Mutations in a minibinder modelled against a cupin domain-containing protein

A valine flanked by two histidines, and beyond them by two glutamates, marked the site studied here on a cupin domain-containing protein from a Chloroflexota bacterium. The site consisted mostly of loops, with a short acidic helical stretch to one side, and a 67-residue minibinder faced it with two helices. All structures and binding effects described here were predicted by computation, and none was measured in a laboratory.

Target sequence: MNEGPRRSSWNDLKTESLLGGTVKRRYVYGKNAMVAQIWLTKGAEVAEHVHEAEQITQVFTGALRLIFRTTGQTHDVRACEVIVIPPNVPHAAVALEDTYESDTFSPRRDDWINGTDAYLRTPKR

Starting binder sequence: GLEERRQELIVVYEAALASAQGQYKILKKAEKDVAGDPGAAQDNKERIERVQRQMAFIRAVLRALAQ

Each mutant was made from the running best, initially the starting binder, and compared with it. All mutations were in the binder.

The first mutant carried R5Q. In binder helix 1, R5 had formed a salt bridge with target E48, lain against target R69 and hydrogen-bonded to target T70. The mutation was predicted to impair binding severely and was discarded. Q5 held no lasting contact, although binder L9 settled against target T70 and P90. Glutamine is shorter than arginine and uncharged, so it probably could not replace the link to E48.

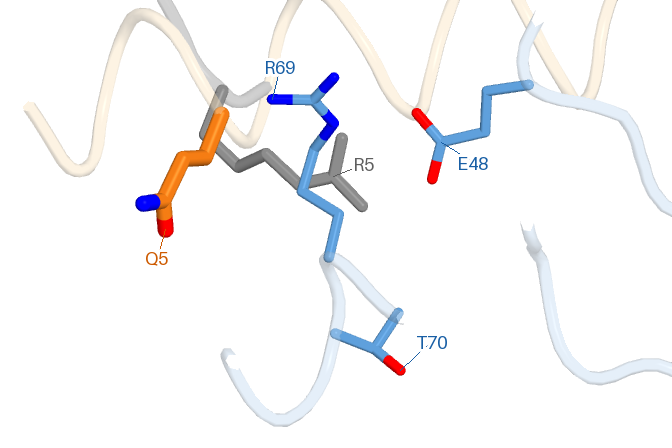
Binder R5Q beside target E48, R69 and T70, with the old side chain gray, the new one orange and target residues blue. Only one of the repeated predictions is pictured each time, with dashes for its possible hydrogen bonds; only those that persist from model to model count as bonds in the text.

Q23N shortened a helix 1 side chain that had rested against target D110 and D111. The modelled interface improved, and this mutant became the running best. N23 stayed against D110 and hydrogen-bonded to target N114 and T116, suggesting that the shorter amide was better placed for these polar partners. Elsewhere, binder D43 gained a salt bridge with target K31, while binder R47 lost one with D110.

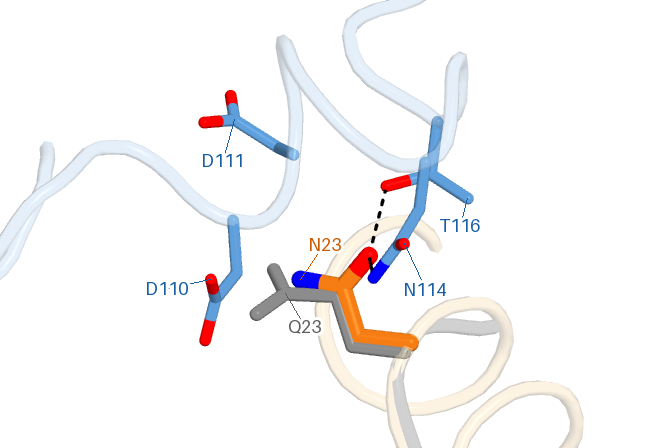
Binder Q23N with target D110, D111, N114 and T116.

A15I and N23E were introduced together in helix 1. A15 had no stable target contact, whereas N23 had the hydrogen bonds just described. The pair was predicted to be harmful and was dropped. I15 only grazed target A118 and Y119. E23 still bonded to target N114 but not to T116, and it placed a negative charge near target D110. Binder S19 also lost a hydrogen bond to T116, and binder R47 left target R108. Charge repulsion was a plausible cause, although the two mutations were not separated.

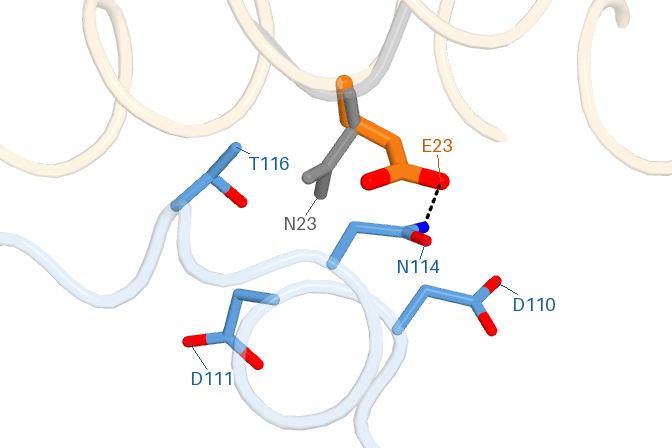
Binder N23E with target D110, D111, N114 and T116.

The next mutant combined L2P, at a helix 1 position with no regular target contact, and Q54W, where the helix 2 glutamine had leaned on target E52. It was predicted to improve binding, and both mutations entered the running best. P2 remained clear of the target, while W54 spread across target V50, H51, E52 and N88. The broad indole ring probably covered this loop surface more fully, but a contribution from the proline could not be excluded.

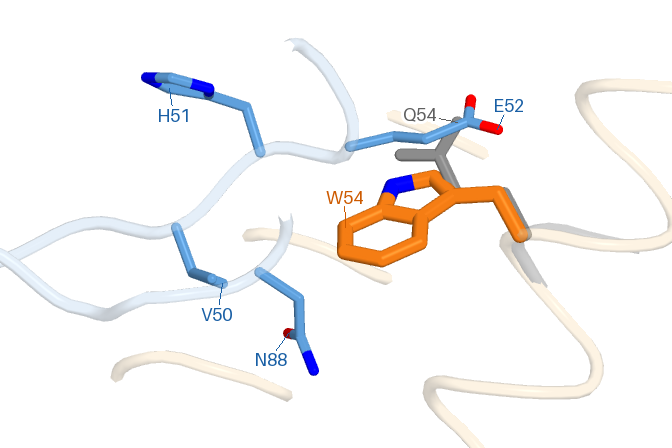
Binder Q54W with target V50, H51, E52 and N88.

S19E was paired with R47K. S19, in helix 1, had nestled against target T116 with hydrogen bonds that included one to its backbone. R47, in helix 2, had bonded to the backbone of target K31 and lain against the like-charged target R108. The modelled interface deteriorated, and neither mutation was kept. E19 touched target T116 and D117 and bonded to the backbone of A118, but it lacked the bonds to T116 and sat near acidic D111. K47 remained near R108 without bonding to K31. Either the lost bonds or the added negative charge could have been responsible.

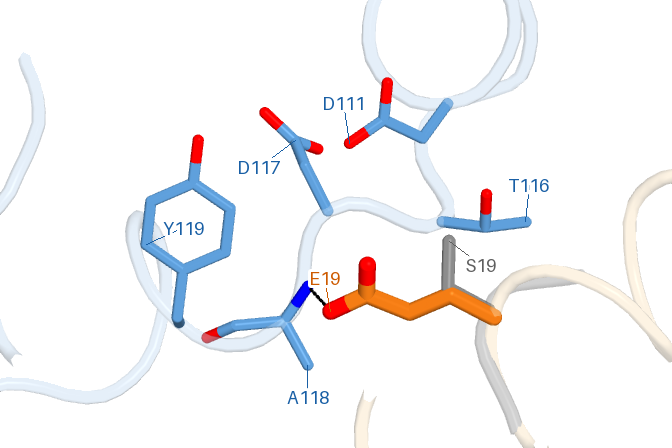
Binder S19E with target D111, T116, D117, A118 and Y119.

F57R replaced a helix 2 phenylalanine that had lain against target N88. It was predicted to be harmless, with no clear gain, so F57 stayed. R57 also rested on N88, although binder W54 lost contact with that residue. This position apparently did not require an aromatic ring.

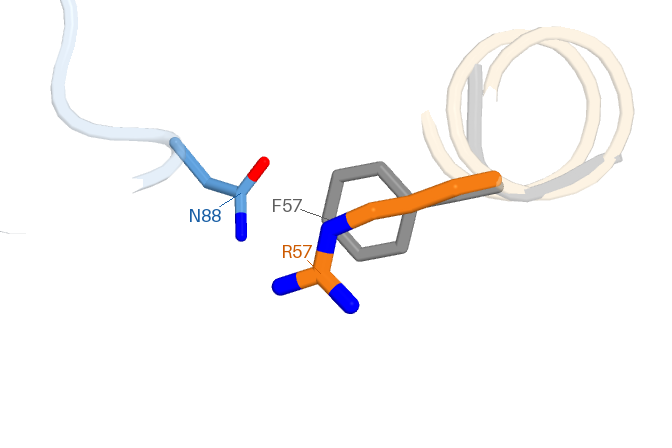
Binder F57R with target N88.

R5T and Y13S were then combined. R5 had engaged target E48, R69 and T70, and Y13, further along helix 1, had covered target V50 and P90. A large loss of binding was predicted, and the mutant was set aside. T5 merely brushed R69 and S13 held no contact, while binder L9 again met T70 and P90. Losing the arginine might have sufficed, given R5Q, so the cost of removing the tyrosine remained uncertain.

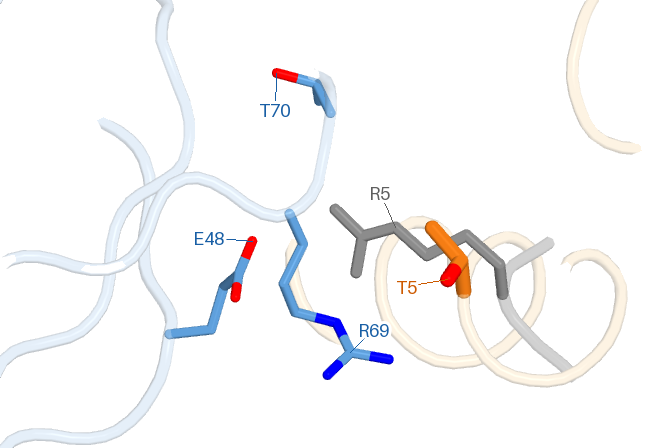
Binder R5T with target E48, R69 and T70.

L27Y altered a helix 1 leucine that had made no persistent contact with the target. This mutation was predicted to be helpful and was carried into the running best. Y27 lay against target D110 and hydrogen-bonded to both D110 and N114. Meanwhile, binder N23 lost its packing against target T116, and binder R47 its bond to the target K31 backbone. The tyrosine seemed to extend the interface onto the acidic helical stretch.

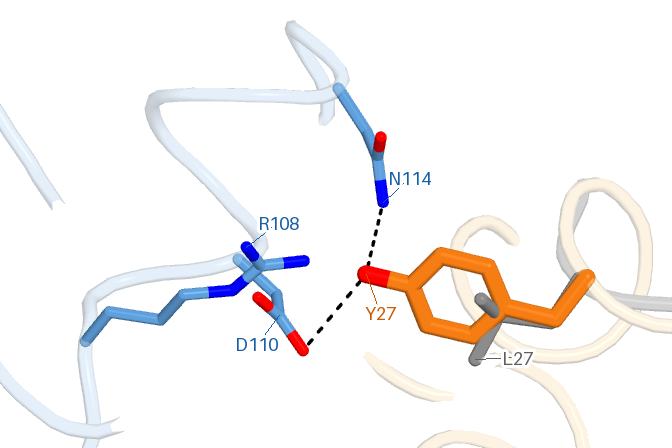
Binder L27Y with target R108, D110 and N114.

Y27W exchanged that tyrosine, with its bonds to target D110 and N114, for a larger ring. Predicted binding was essentially unchanged, and Y27 was retained. W27 rested against both residues without hydrogen-bonding to them, which implied that the tyrosine's bonds were not essential.

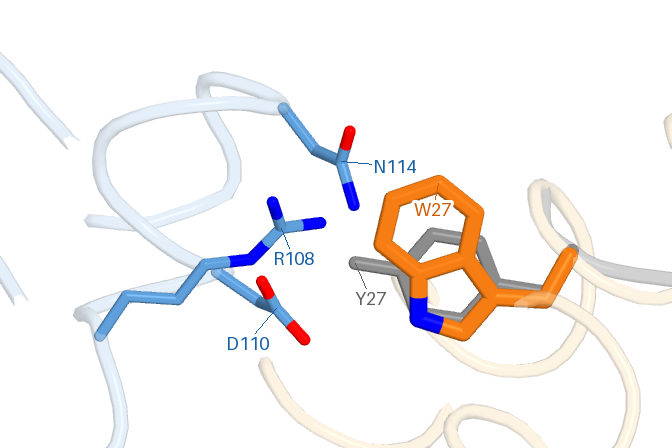
Binder Y27W with target R108, D110 and N114.

E46A removed a helix 2 glutamate that had formed a salt bridge with target K31 in the running best. The modelled interface held steady, and the mutation was not adopted. A46 had no target contact. The bridge may have been worth little because water competes for exposed charges, or because binder D43 could also pair with K31.

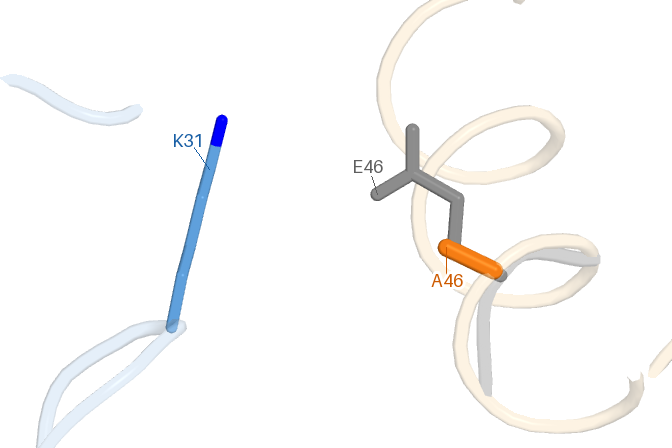
Binder E46A with target K31.

Y27S and F57S together removed two rings, one bonded to target D110 and N114 and the other resting on target N88. The double mutant was predicted to be harmless, though no better, and the running best stood. Neither serine held a contact, while binder D43 packed against target K31. The contacts did not explain why serine was tolerated at position 27 when tyrosine had outperformed leucine, so the basis of that earlier gain remained uncertain.

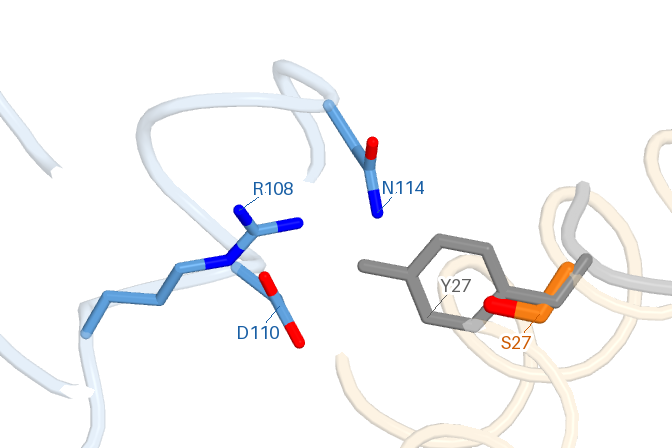
Binder Y27S with target R108, D110 and N114.

D43Q neutralized the other helix 2 residue that had formed a salt bridge with target K31. No appreciable change in binding was predicted, and D43 remained. Q43 did not engage the target. Each bridge to K31 thus appeared dispensable on its own, although the two were never removed together.

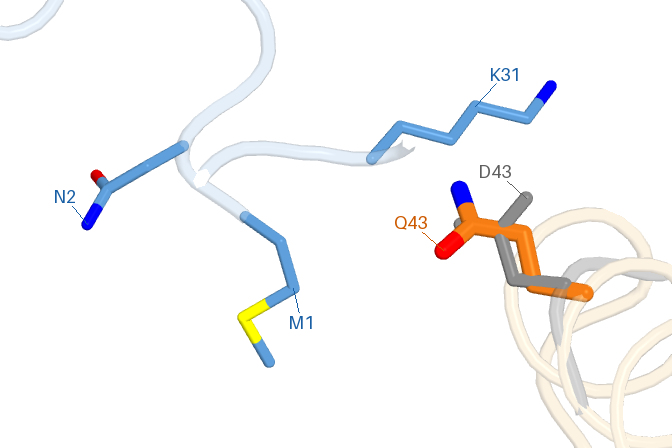
Binder D43Q with target M1, N2 and K31.

R5W put a bulky aromatic residue in place of the arginine that had contacted target E48, R69 and T70. It was predicted to impair binding and was not retained. W5 made only glancing contact with R69. Binder E8 gained a salt bridge with R69 and binder L9 met target T70 and P90, which may have offset part of the loss. Size alone seemed unable to substitute for the arginine's charge and hydrogen bonding.

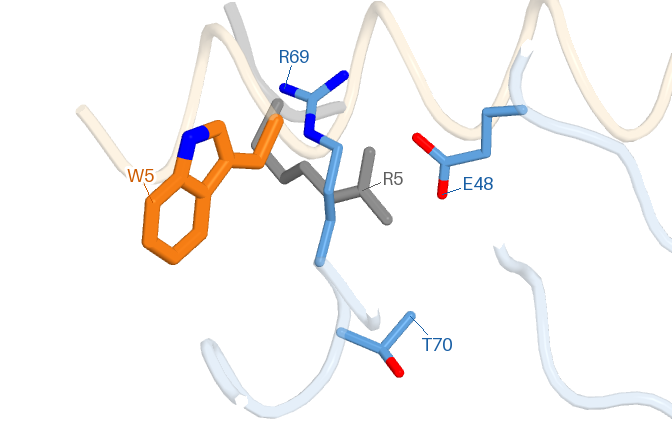
Binder R5W with target E48, R69 and T70.

L9F and A16V enlarged two helix 1 residues. L9 had lightly touched target T70 and P90, and A16 had just reached target V50. The modelled interface deteriorated, so both were dropped. F9 lay against target R69, T70 and P90, and V16 against V50. Binder A15 and S19 also reached target Y119, and binder N23 returned to target T116. However, binder R5 lost its hold on target E48, R69 and T70. The neighbouring phenylalanine may have crowded it out, although neither mutation was examined alone.

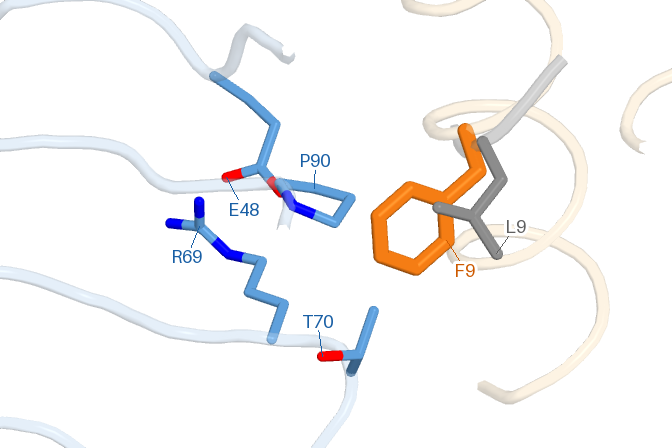
Binder L9F with target E48, R69, T70 and P90.

R47W replaced the arginine that had lain against target R108 despite their shared positive charge. The predicted effect was neutral, leaving the running best as it was. W47 also rested on R108, and binder R50 gained a salt bridge with target D110 while itself coming near R108. One close pair of like charges may simply have been traded for another.

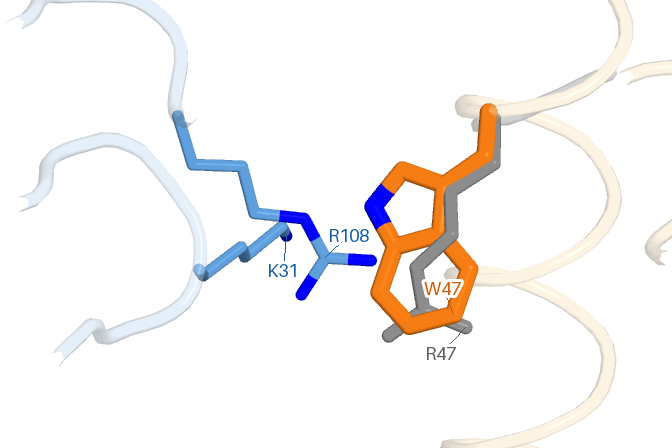
Binder R47W with target K31 and R108.

R47E reversed the charge of the same arginine beside target R108. This mutation was predicted to be harmless but offered no advantage, and it was not taken forward. E47 formed a salt bridge with R108 but also approached target D110. With opposite charges so close together on the target, attraction and repulsion may have cancelled.

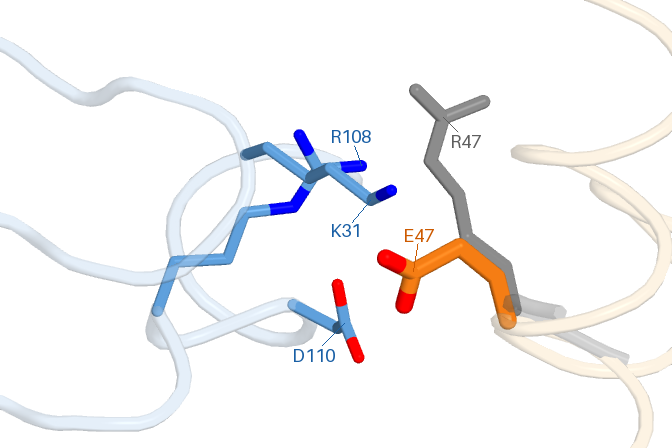
Binder R47E with target K31, R108 and D110.

Y13T was combined with R47Q, changing the residues that had rested on target V50 and P90 and on target R108, respectively. The mutant was predicted to impair binding and was discarded. T13 had no lasting contact, and Q47 only skimmed target K31, R108 and D110. Binder W54 lost contact with V50 and binder R50 neared R108, while binder L9 met P90 and binder N23 met target T116. Because position 47 had tolerated very different residues, uncovering V50 and P90 was the likelier cause, though it was not isolated.

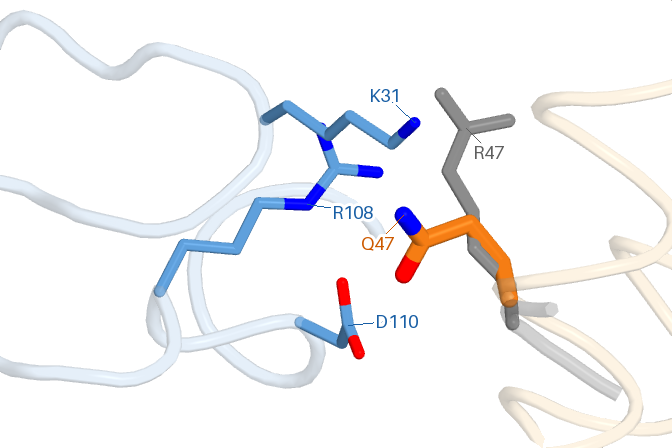
Binder R47Q with target K31, R108 and D110.

S19Y and F57Q replaced the serine hydrogen-bonded to target T116 and the phenylalanine against target N88. Together they were predicted to be harmful, and neither was kept. Y19 bonded to the backbone of target V50 and touched target D111, T116 and Y119, but gave up the bonds to T116. Q57 scarcely reached N88. The tolerance seen earlier at position 57 pointed tentatively to the loss of the serine.

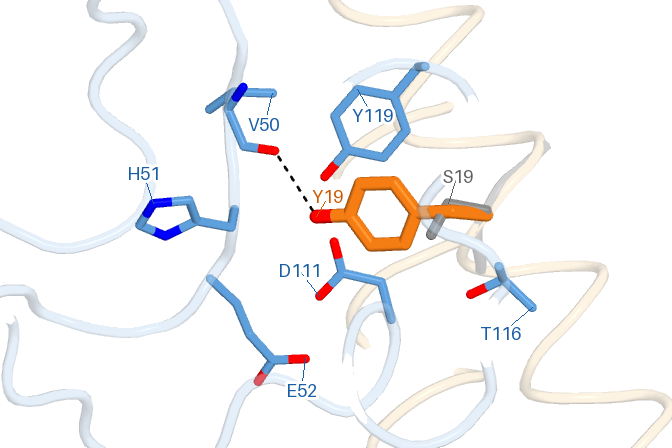
Binder S19Y with target V50, H51, E52, D111, T116 and Y119.

The best design overall carried L2P, Q23N, L27Y and Q54W. It was predicted to bind far better than the starting binder, and its interface was modelled with confidence.

Final binder sequence: GPEERRQELIVVYEAALASAQGNYKIYKKAEKDVAGDPGAAQDNKERIERVQRWMAFIRAVLRALAQ

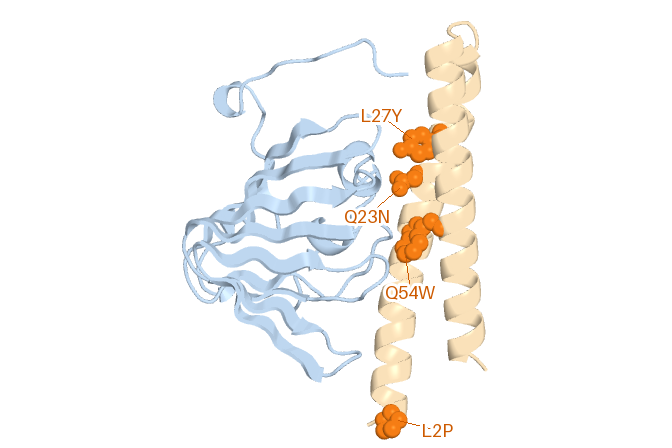
The whole final complex, with the target pale blue, the binder pale orange and side chains that differ from the start shown as orange spheres.

Against this target, the predictions most clearly favored an arginine at binder position 5, with room to reach target E48, R69 and T70. Around target V50, they favored broad aromatic cover from binder Y13 and W54, although both were changed only alongside other mutations. Near target D110, N114 and T116, they favored small, uncharged hydrogen-bonding residues, namely asparagine at binder position 23 and probably serine at 19. Tyrosine was preferred to leucine at position 27, but was replaceable. Binder V12, I26 and R50 also contacted the target and were never varied, while positions 43, 46, 47 and 57 tolerated substitution. The predictions argued against replacing R5 and, less firmly, against crowding it from position 9, shrinking Y13, enlarging S19 or placing acidic residues at 19 and 23 beside the target's aspartates. Added contacts were not favored when they came at the expense of the links to target E48 or the hydrogen bonds to T116.